# Reading the interface between a minibinder and an amidohydrolase

The surface covered by this 69-residue minibinder lay on an amidohydrolase from Desulfobacterales. It spanned a helix, neighbouring strands and loops, mixing hydrophobic side chains with polar groups.

Target sequence: MPIIVIDSHYPPSINQDVLTTWLGAMEKYPRPEDLFKTLIQSAVSSNYDGLRVFSAFQTNPGKYEEAAAYFTKFMTSFFHIEDYYYEMSTWATIEEAMESIGAKMPERS

Starting binder sequence: PIKVKSLKEAEEQIAILSDRLKKKGNLSASEADEARNFGIGAARSPWKGAPGDLEALQQIVEAFDAFAN

Predicted starting complex, target first:
Amino acid sequence: MPIIVIDSHYPPSINQDVLTTWLGAMEKYPRPEDLFKTLIQSAVSSNYDGLRVFSAFQTNPGKYEEAAAYFTKFMTSFFHIEDYYYEMSTWATIEEAMESIGAKMPERS
Amino acid sequence: PIKVKSLKEAEEQIAILSDRLKKKGNLSASEADEARNFGIGAARSPWKGAPGDLEALQQIVEAFDAFAN
């Protein structure tokens, strides 16, 4: 099951706009109960360049496209914020990557 | 209007307001945990050299307060 990662970066000067937008987006687009499991809940780090927020969601079997559509829609809430940048990416597990090329995970015994 | 004088006070208010959003039904338990983590992480951001560090904390708390009420 693919993992969707949202990795964002923005200057602290727009913190209020970002947080206000995020709260509104959560209310408008509540996290769906059956599309994915949350692995990382908006982990925040900071440096001299600004804040970085990292989230990761493991999609449920057969739910990747619906989950990706949900996050795409959720992230449109942020399009009006200048200086807010994000990347949404999709990650395969090692098991999924091996299956896609016909490989089998090594077993230990 | 909630006023904070320190990072500790800001974190306390963010936790209270996130819990209020859960109890009022605006957010599920997991969504409220996500909001709390995000808000506290933002409040802990090192804004070195920035004037009005309390002003920045106040802005974060005000975002939560406005949404919770």

The binder's second helix lay against target residues including L19, W22, M26 and V44, while its third met Q16, L19, L23 and E27. All structures and binding effects here were computed, not measured in a laboratory. Each round compared one substitution with the best design so far, called the reference.

## 1. E31N

The predicted verdict on E31N was weaker binding. Binder E31, in the second helix, had rested against target M26 and R31 and hydrogen-bonded to the R31 backbone. Asparagine is shorter and uncharged, so it may have failed to keep that bond, but the variant could not be placed reliably.

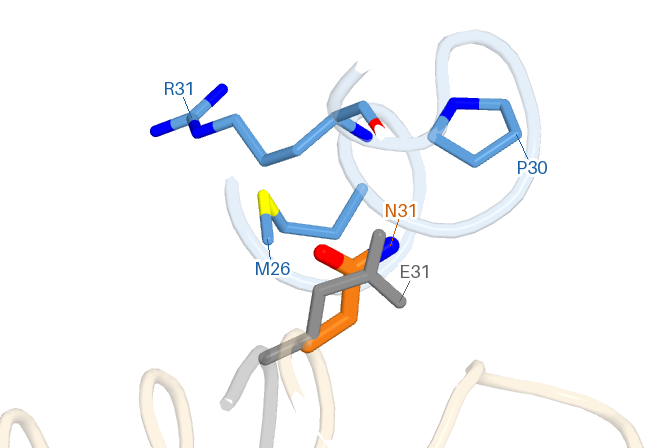
E31N beside target M26, P30 and R31, with the old side chain gray, the new one orange and target residues blue. The close-ups each come from a single predicted structure, whose polar contacts are dashed; only those that persist from model to model count as bonds in the text.

## 2. S45N

With S45N swapped in, the binder was predicted to bind much like the reference. Binder S45, in the second helix, had only grazed target S46 and L51. Asparagine hydrogen-bonded to the target V44 backbone and pressed against V44, S45 and S46. These added contacts brought no evident benefit, and serine stayed.

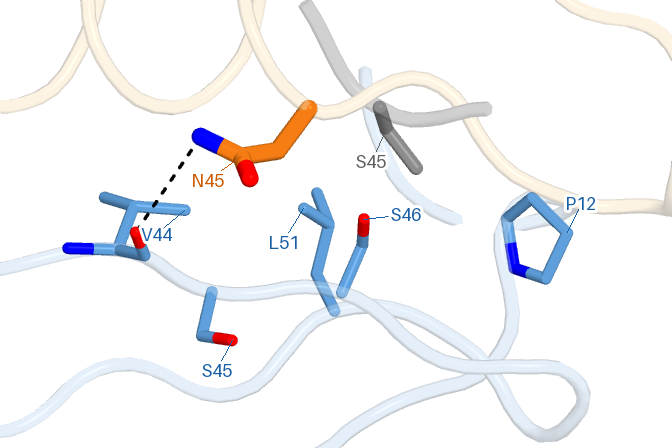
S45N with target V44, S45, S46 and L51.

## 3. A35W

In brief, the prediction for A35W was far worse. Binder A35, in the second helix, had sat directly against target W22. A bulky indole probably could not fit where a methyl group had been, and no dependable pose emerged.

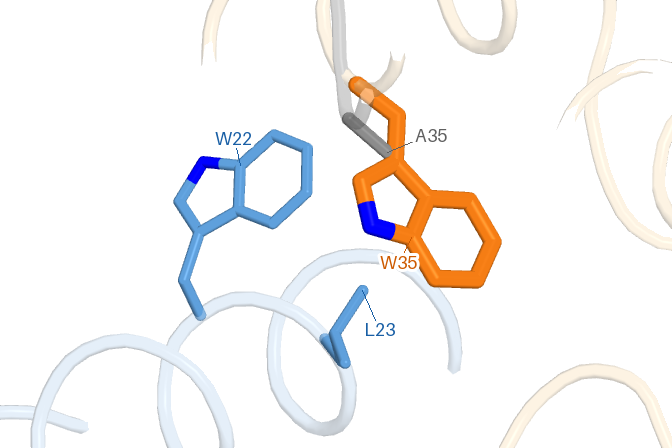
A35W beside target W22 and L23.

## 4. A35P

A35P was expected to weaken the complex greatly. The variant's placement was uncertain, but proline lacks the backbone hydrogen needed for helical hydrogen bonding. It may have distorted the segment that held alanine against target W22.

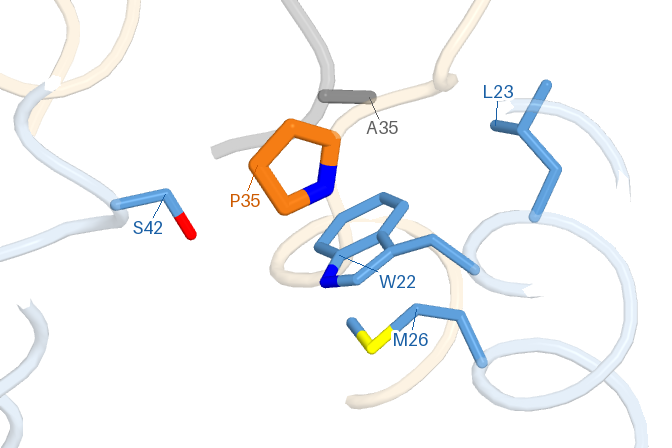
A35P laid onto the reference pose, with target W22, L23, M26 and S42.

## 5. A35M

A35M was a large loss for predicted binding, and again left the pose unresolved. Methionine is flexible and hydrophobic, yet fared as poorly as tryptophan and proline. Together, the three suggested that the spot facing target W22 needed a small residue comfortable in a helix.

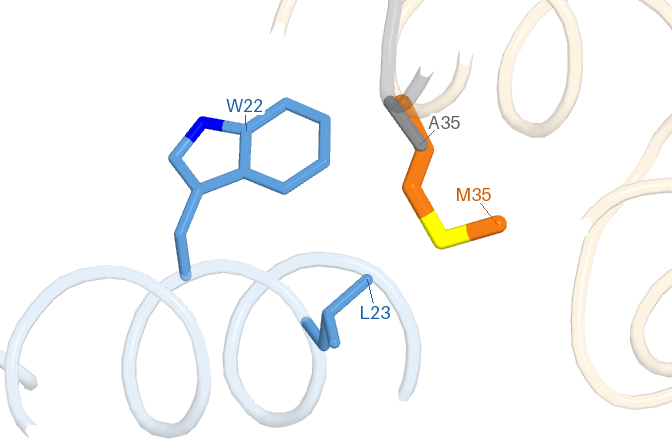
A35M beside target W22 and L23.

## 6. F38L

For F38L, predicted binding held about steady. Binder F38, in the second helix, had touched target L19, W22, S42, V44 and V53; leucine kept L19, W22 and V53. Elsewhere, binder W47 lost contact with target N15, and binder F67 with target E27. Leucine perhaps preserved enough hydrophobic packing to compensate, but the reference kept phenylalanine.

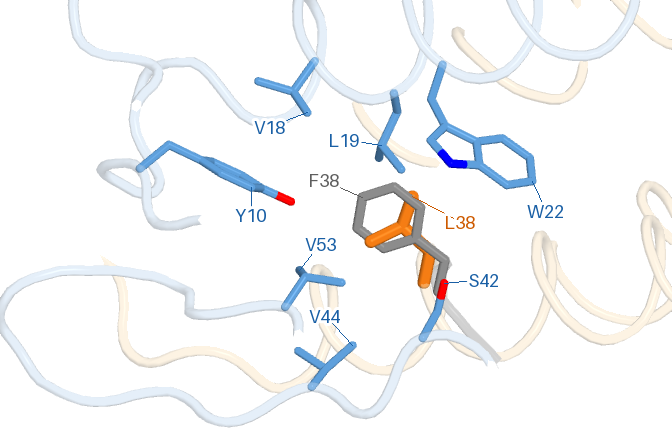
F38L among target L19, W22, S42, V44 and V53.

## 7. L21E

Introducing L21E gave a weaker predicted binder. Binder L21, in the first helix, had merely brushed target L23, and the variant had no trustworthy pose, so contacts explained little. A charge near that hydrophobic residue, or a disturbance of the binder's own fold, might have been responsible.

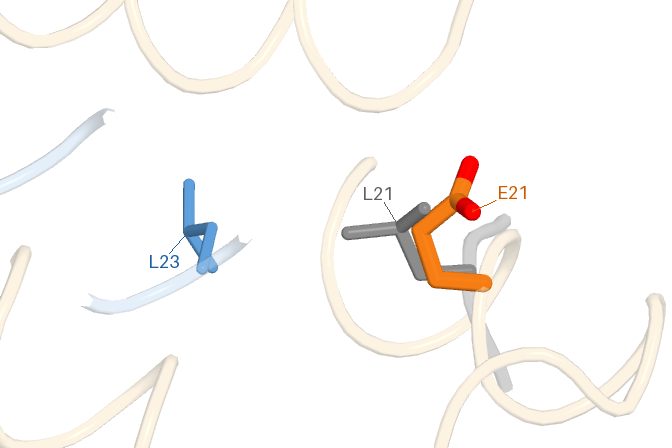
L21E near target L23.

## 8. E31I

The short description of E31I was much worse predicted binding. Isoleucine's side chain cannot reproduce glutamate's hydrogen bond to the target R31 backbone, and its branching is less suited to a helix. Either could have mattered, though the new contacts remained uncertain.

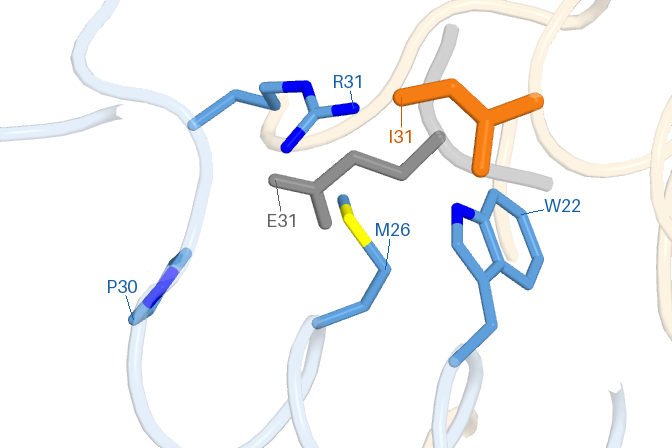
E31I with target W22, M26, P30 and R31.

## 9. E31K

E31K was expected to destabilize the complex severely. No reliable arrangement emerged, but lysine would have replaced a hydrogen-bond acceptor with a positive charge beside target R31, plausibly adding repulsion to the loss of the backbone bond.

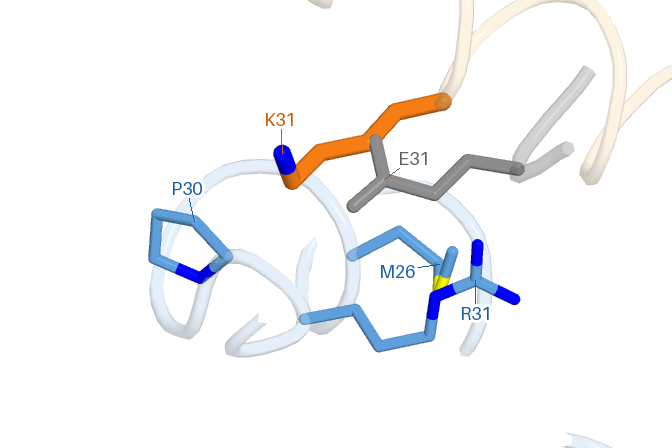
E31K beside target M26, P30 and R31.

## 10. E34Y

E34Y was a heavy loss for computed binding. Binder E34, in the second helix, had leaned on target W22 and formed a salt bridge with target R31. Tyrosine removed the charge and added bulk, both possible causes, although the variant could not be positioned with confidence.

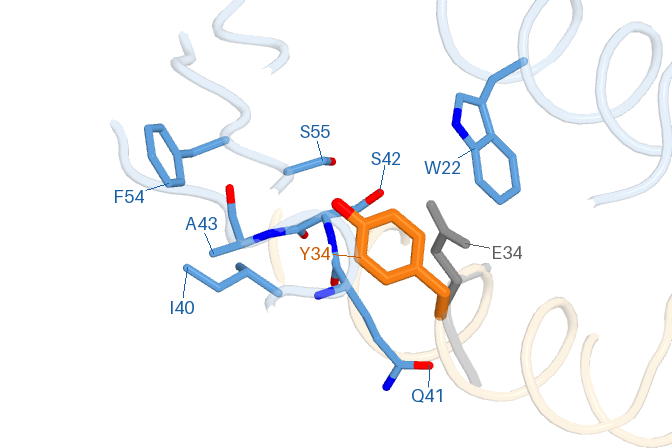
E34Y laid onto the reference pose, with target W22, Q41, S42 and F54.

## 11. E34D

The computed verdict on E34D was that binding worsened, though less than with tyrosine. Aspartate retained the charge on a shorter side chain. Its pose was uncertain, but the result suggested that bridging to target R31 while touching W22 also depended on reach.

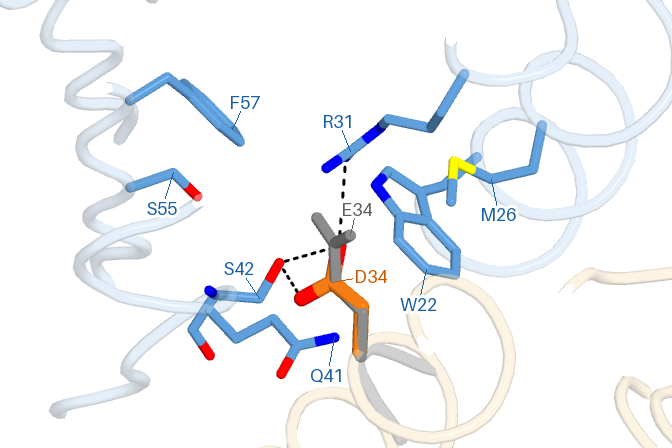
E34D with target W22, M26, R31 and Q41.

## 12. E31F

With E31F in place, predicted binding ended up weaker. An aromatic ring might have covered target M26, but could not replace glutamate's bond to the R31 backbone. The modelled complex was too uncertain to show what the ring did.

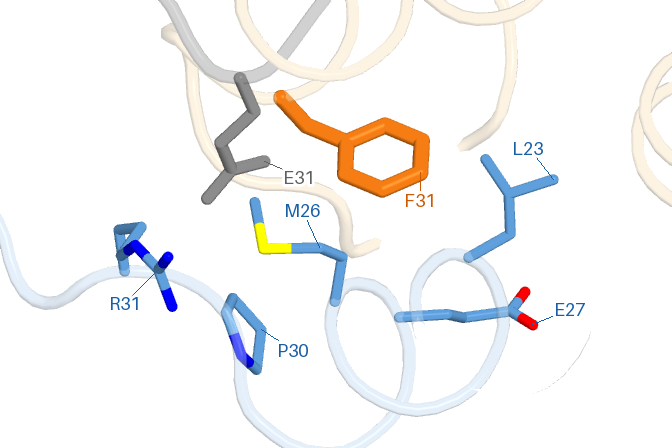
E31F near target M26, E27, P30 and R31.

## 13. E31M

In a word, the prediction for E31M was worse, again without a settled pose. Methionine offers length and flexibility, but no carboxylate for the target R31 backbone. Every replacement tried here fell below glutamate, suggesting that its reach and polar tip mattered together. The starting design remained the reference.

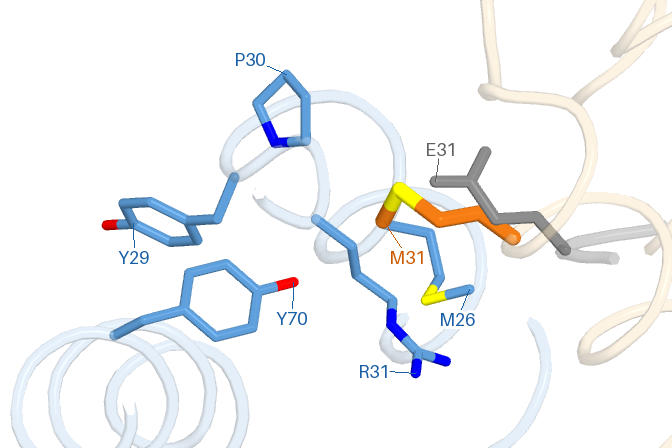
E31M near target M26, Y29, P30 and R31.

## 14. P46V

P46V was expected to strengthen the complex. Binder P46, in the second helix, had scarcely reached target S46, whereas valine settled against target L51. Binder W47 lost its contact with target N15. The new hydrophobic contact, or relief from proline's backbone constraint, may have outweighed that loss. P46V entered the reference.

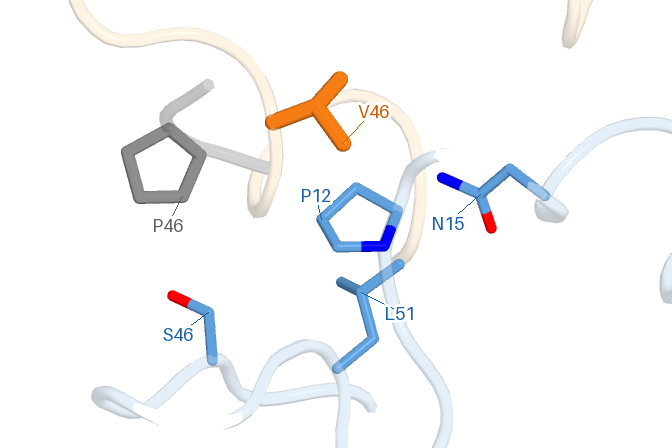
P46V with target P12, N15, S46 and L51.

## 15. S45A

S45A was a large gain for predicted binding and was carried forward. Binder S45 had only skimmed target V44, S45, S46 and L51. Alanine nestled against L51 and made a backbone hydrogen bond with target S46, while binder A63 gained contact with target L19.

Alanine is small and favors helices, so it may have steadied this segment and let it approach the target strand. That would fit the larger asparagine's neutral result, although asparagine was tested before P46V was present.

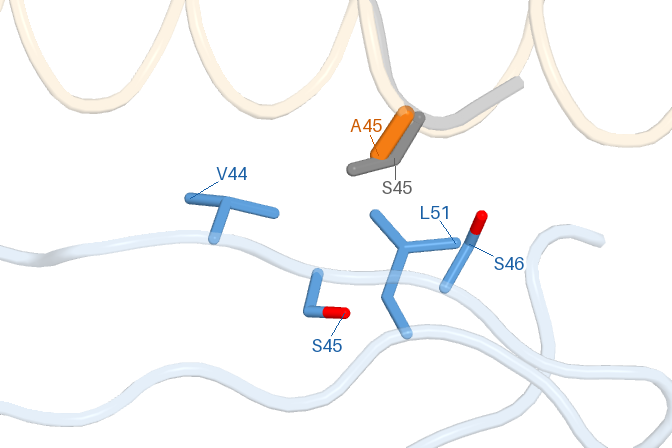
S45A beside target V44, S45, S46 and L51.

## 16. A42N

The verdict on A42N was improved predicted binding. Binder A42, in the second helix, had made only glancing contact with target N15, L19, V44 and L51. Asparagine hydrogen-bonded to target Y10 and N15 and lay against L19, so the gain probably came from an amide reaching polar partners that a methyl group could not satisfy.

Binder A45 shifted its packing from target L51 to V44 and S45. Binder D33 lost a backbone hydrogen bond with target Q41, and binder I60 lost contact with target N15. A42N joined the reference.

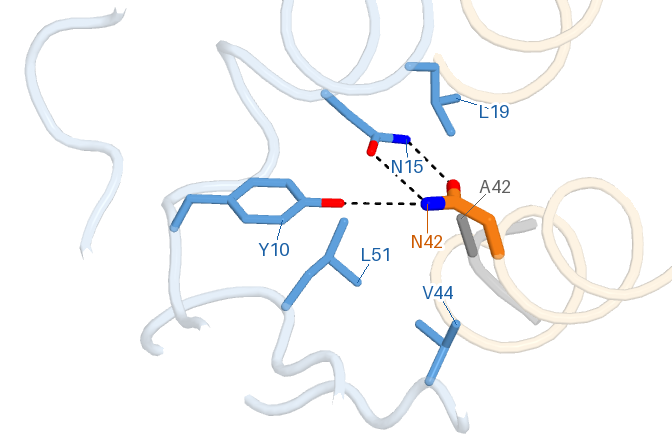
A42N among target Y10, N15, L19, V44 and L51.

## 17. G49Y

Swapping in G49Y left predicted binding about level with the reference. Binder G49, in the second helix, had hardly touched target S46, while tyrosine spread across target P12, S46, N47 and G50. The contacts did not explain why the broader coverage brought no gain. Glycine was retained.

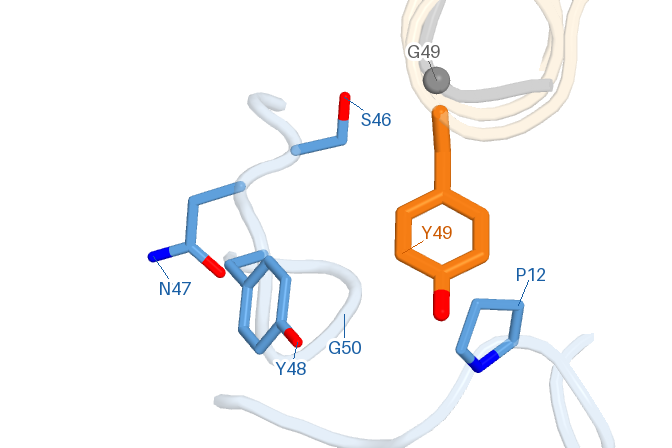
G49Y with target P12, S46, N47 and G50.

## The final design and the target's preferences

The best design combined A42N/S45A/P46V. It was predicted to bind far better than the start, and its interface was modelled with confidence.

Final binder sequence: PIKVKSLKEAEEQIAILSDRLKKKGNLSASEADEARNFGIGNARAVWKGAPGDLEALQQIVEAFDAFAN

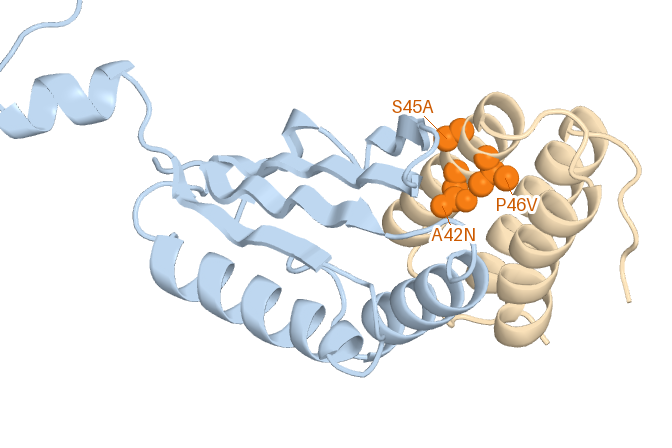
The final complex, with the target pale blue, the binder pale orange and the A42N/S45A/P46V side chains as orange spheres.

The predictions favored glutamate at binder positions 31 and 34, one bonding to the backbone of target R31 and the other pairing with its charge. Position 35 suited a small alanine against target W22. Position 38 accepted either hydrophobic residue tested, phenylalanine or leucine, against target L19, W22 and V53. Binder I60, A63, F64 and F67 covered the target helix around L19 and L23, though they were never varied.

Farther along the second helix, the predictions favored asparagine at binder position 42 for target Y10 and N15, alanine at 45 close to the target strand, and valine at 46 against target L51. They argued against bulk or proline at binder position 35, replacing either glutamate, and putting a negative charge at 21. Extra contact alone, as with asparagine at 45 or tyrosine at 49, did not improve predicted binding.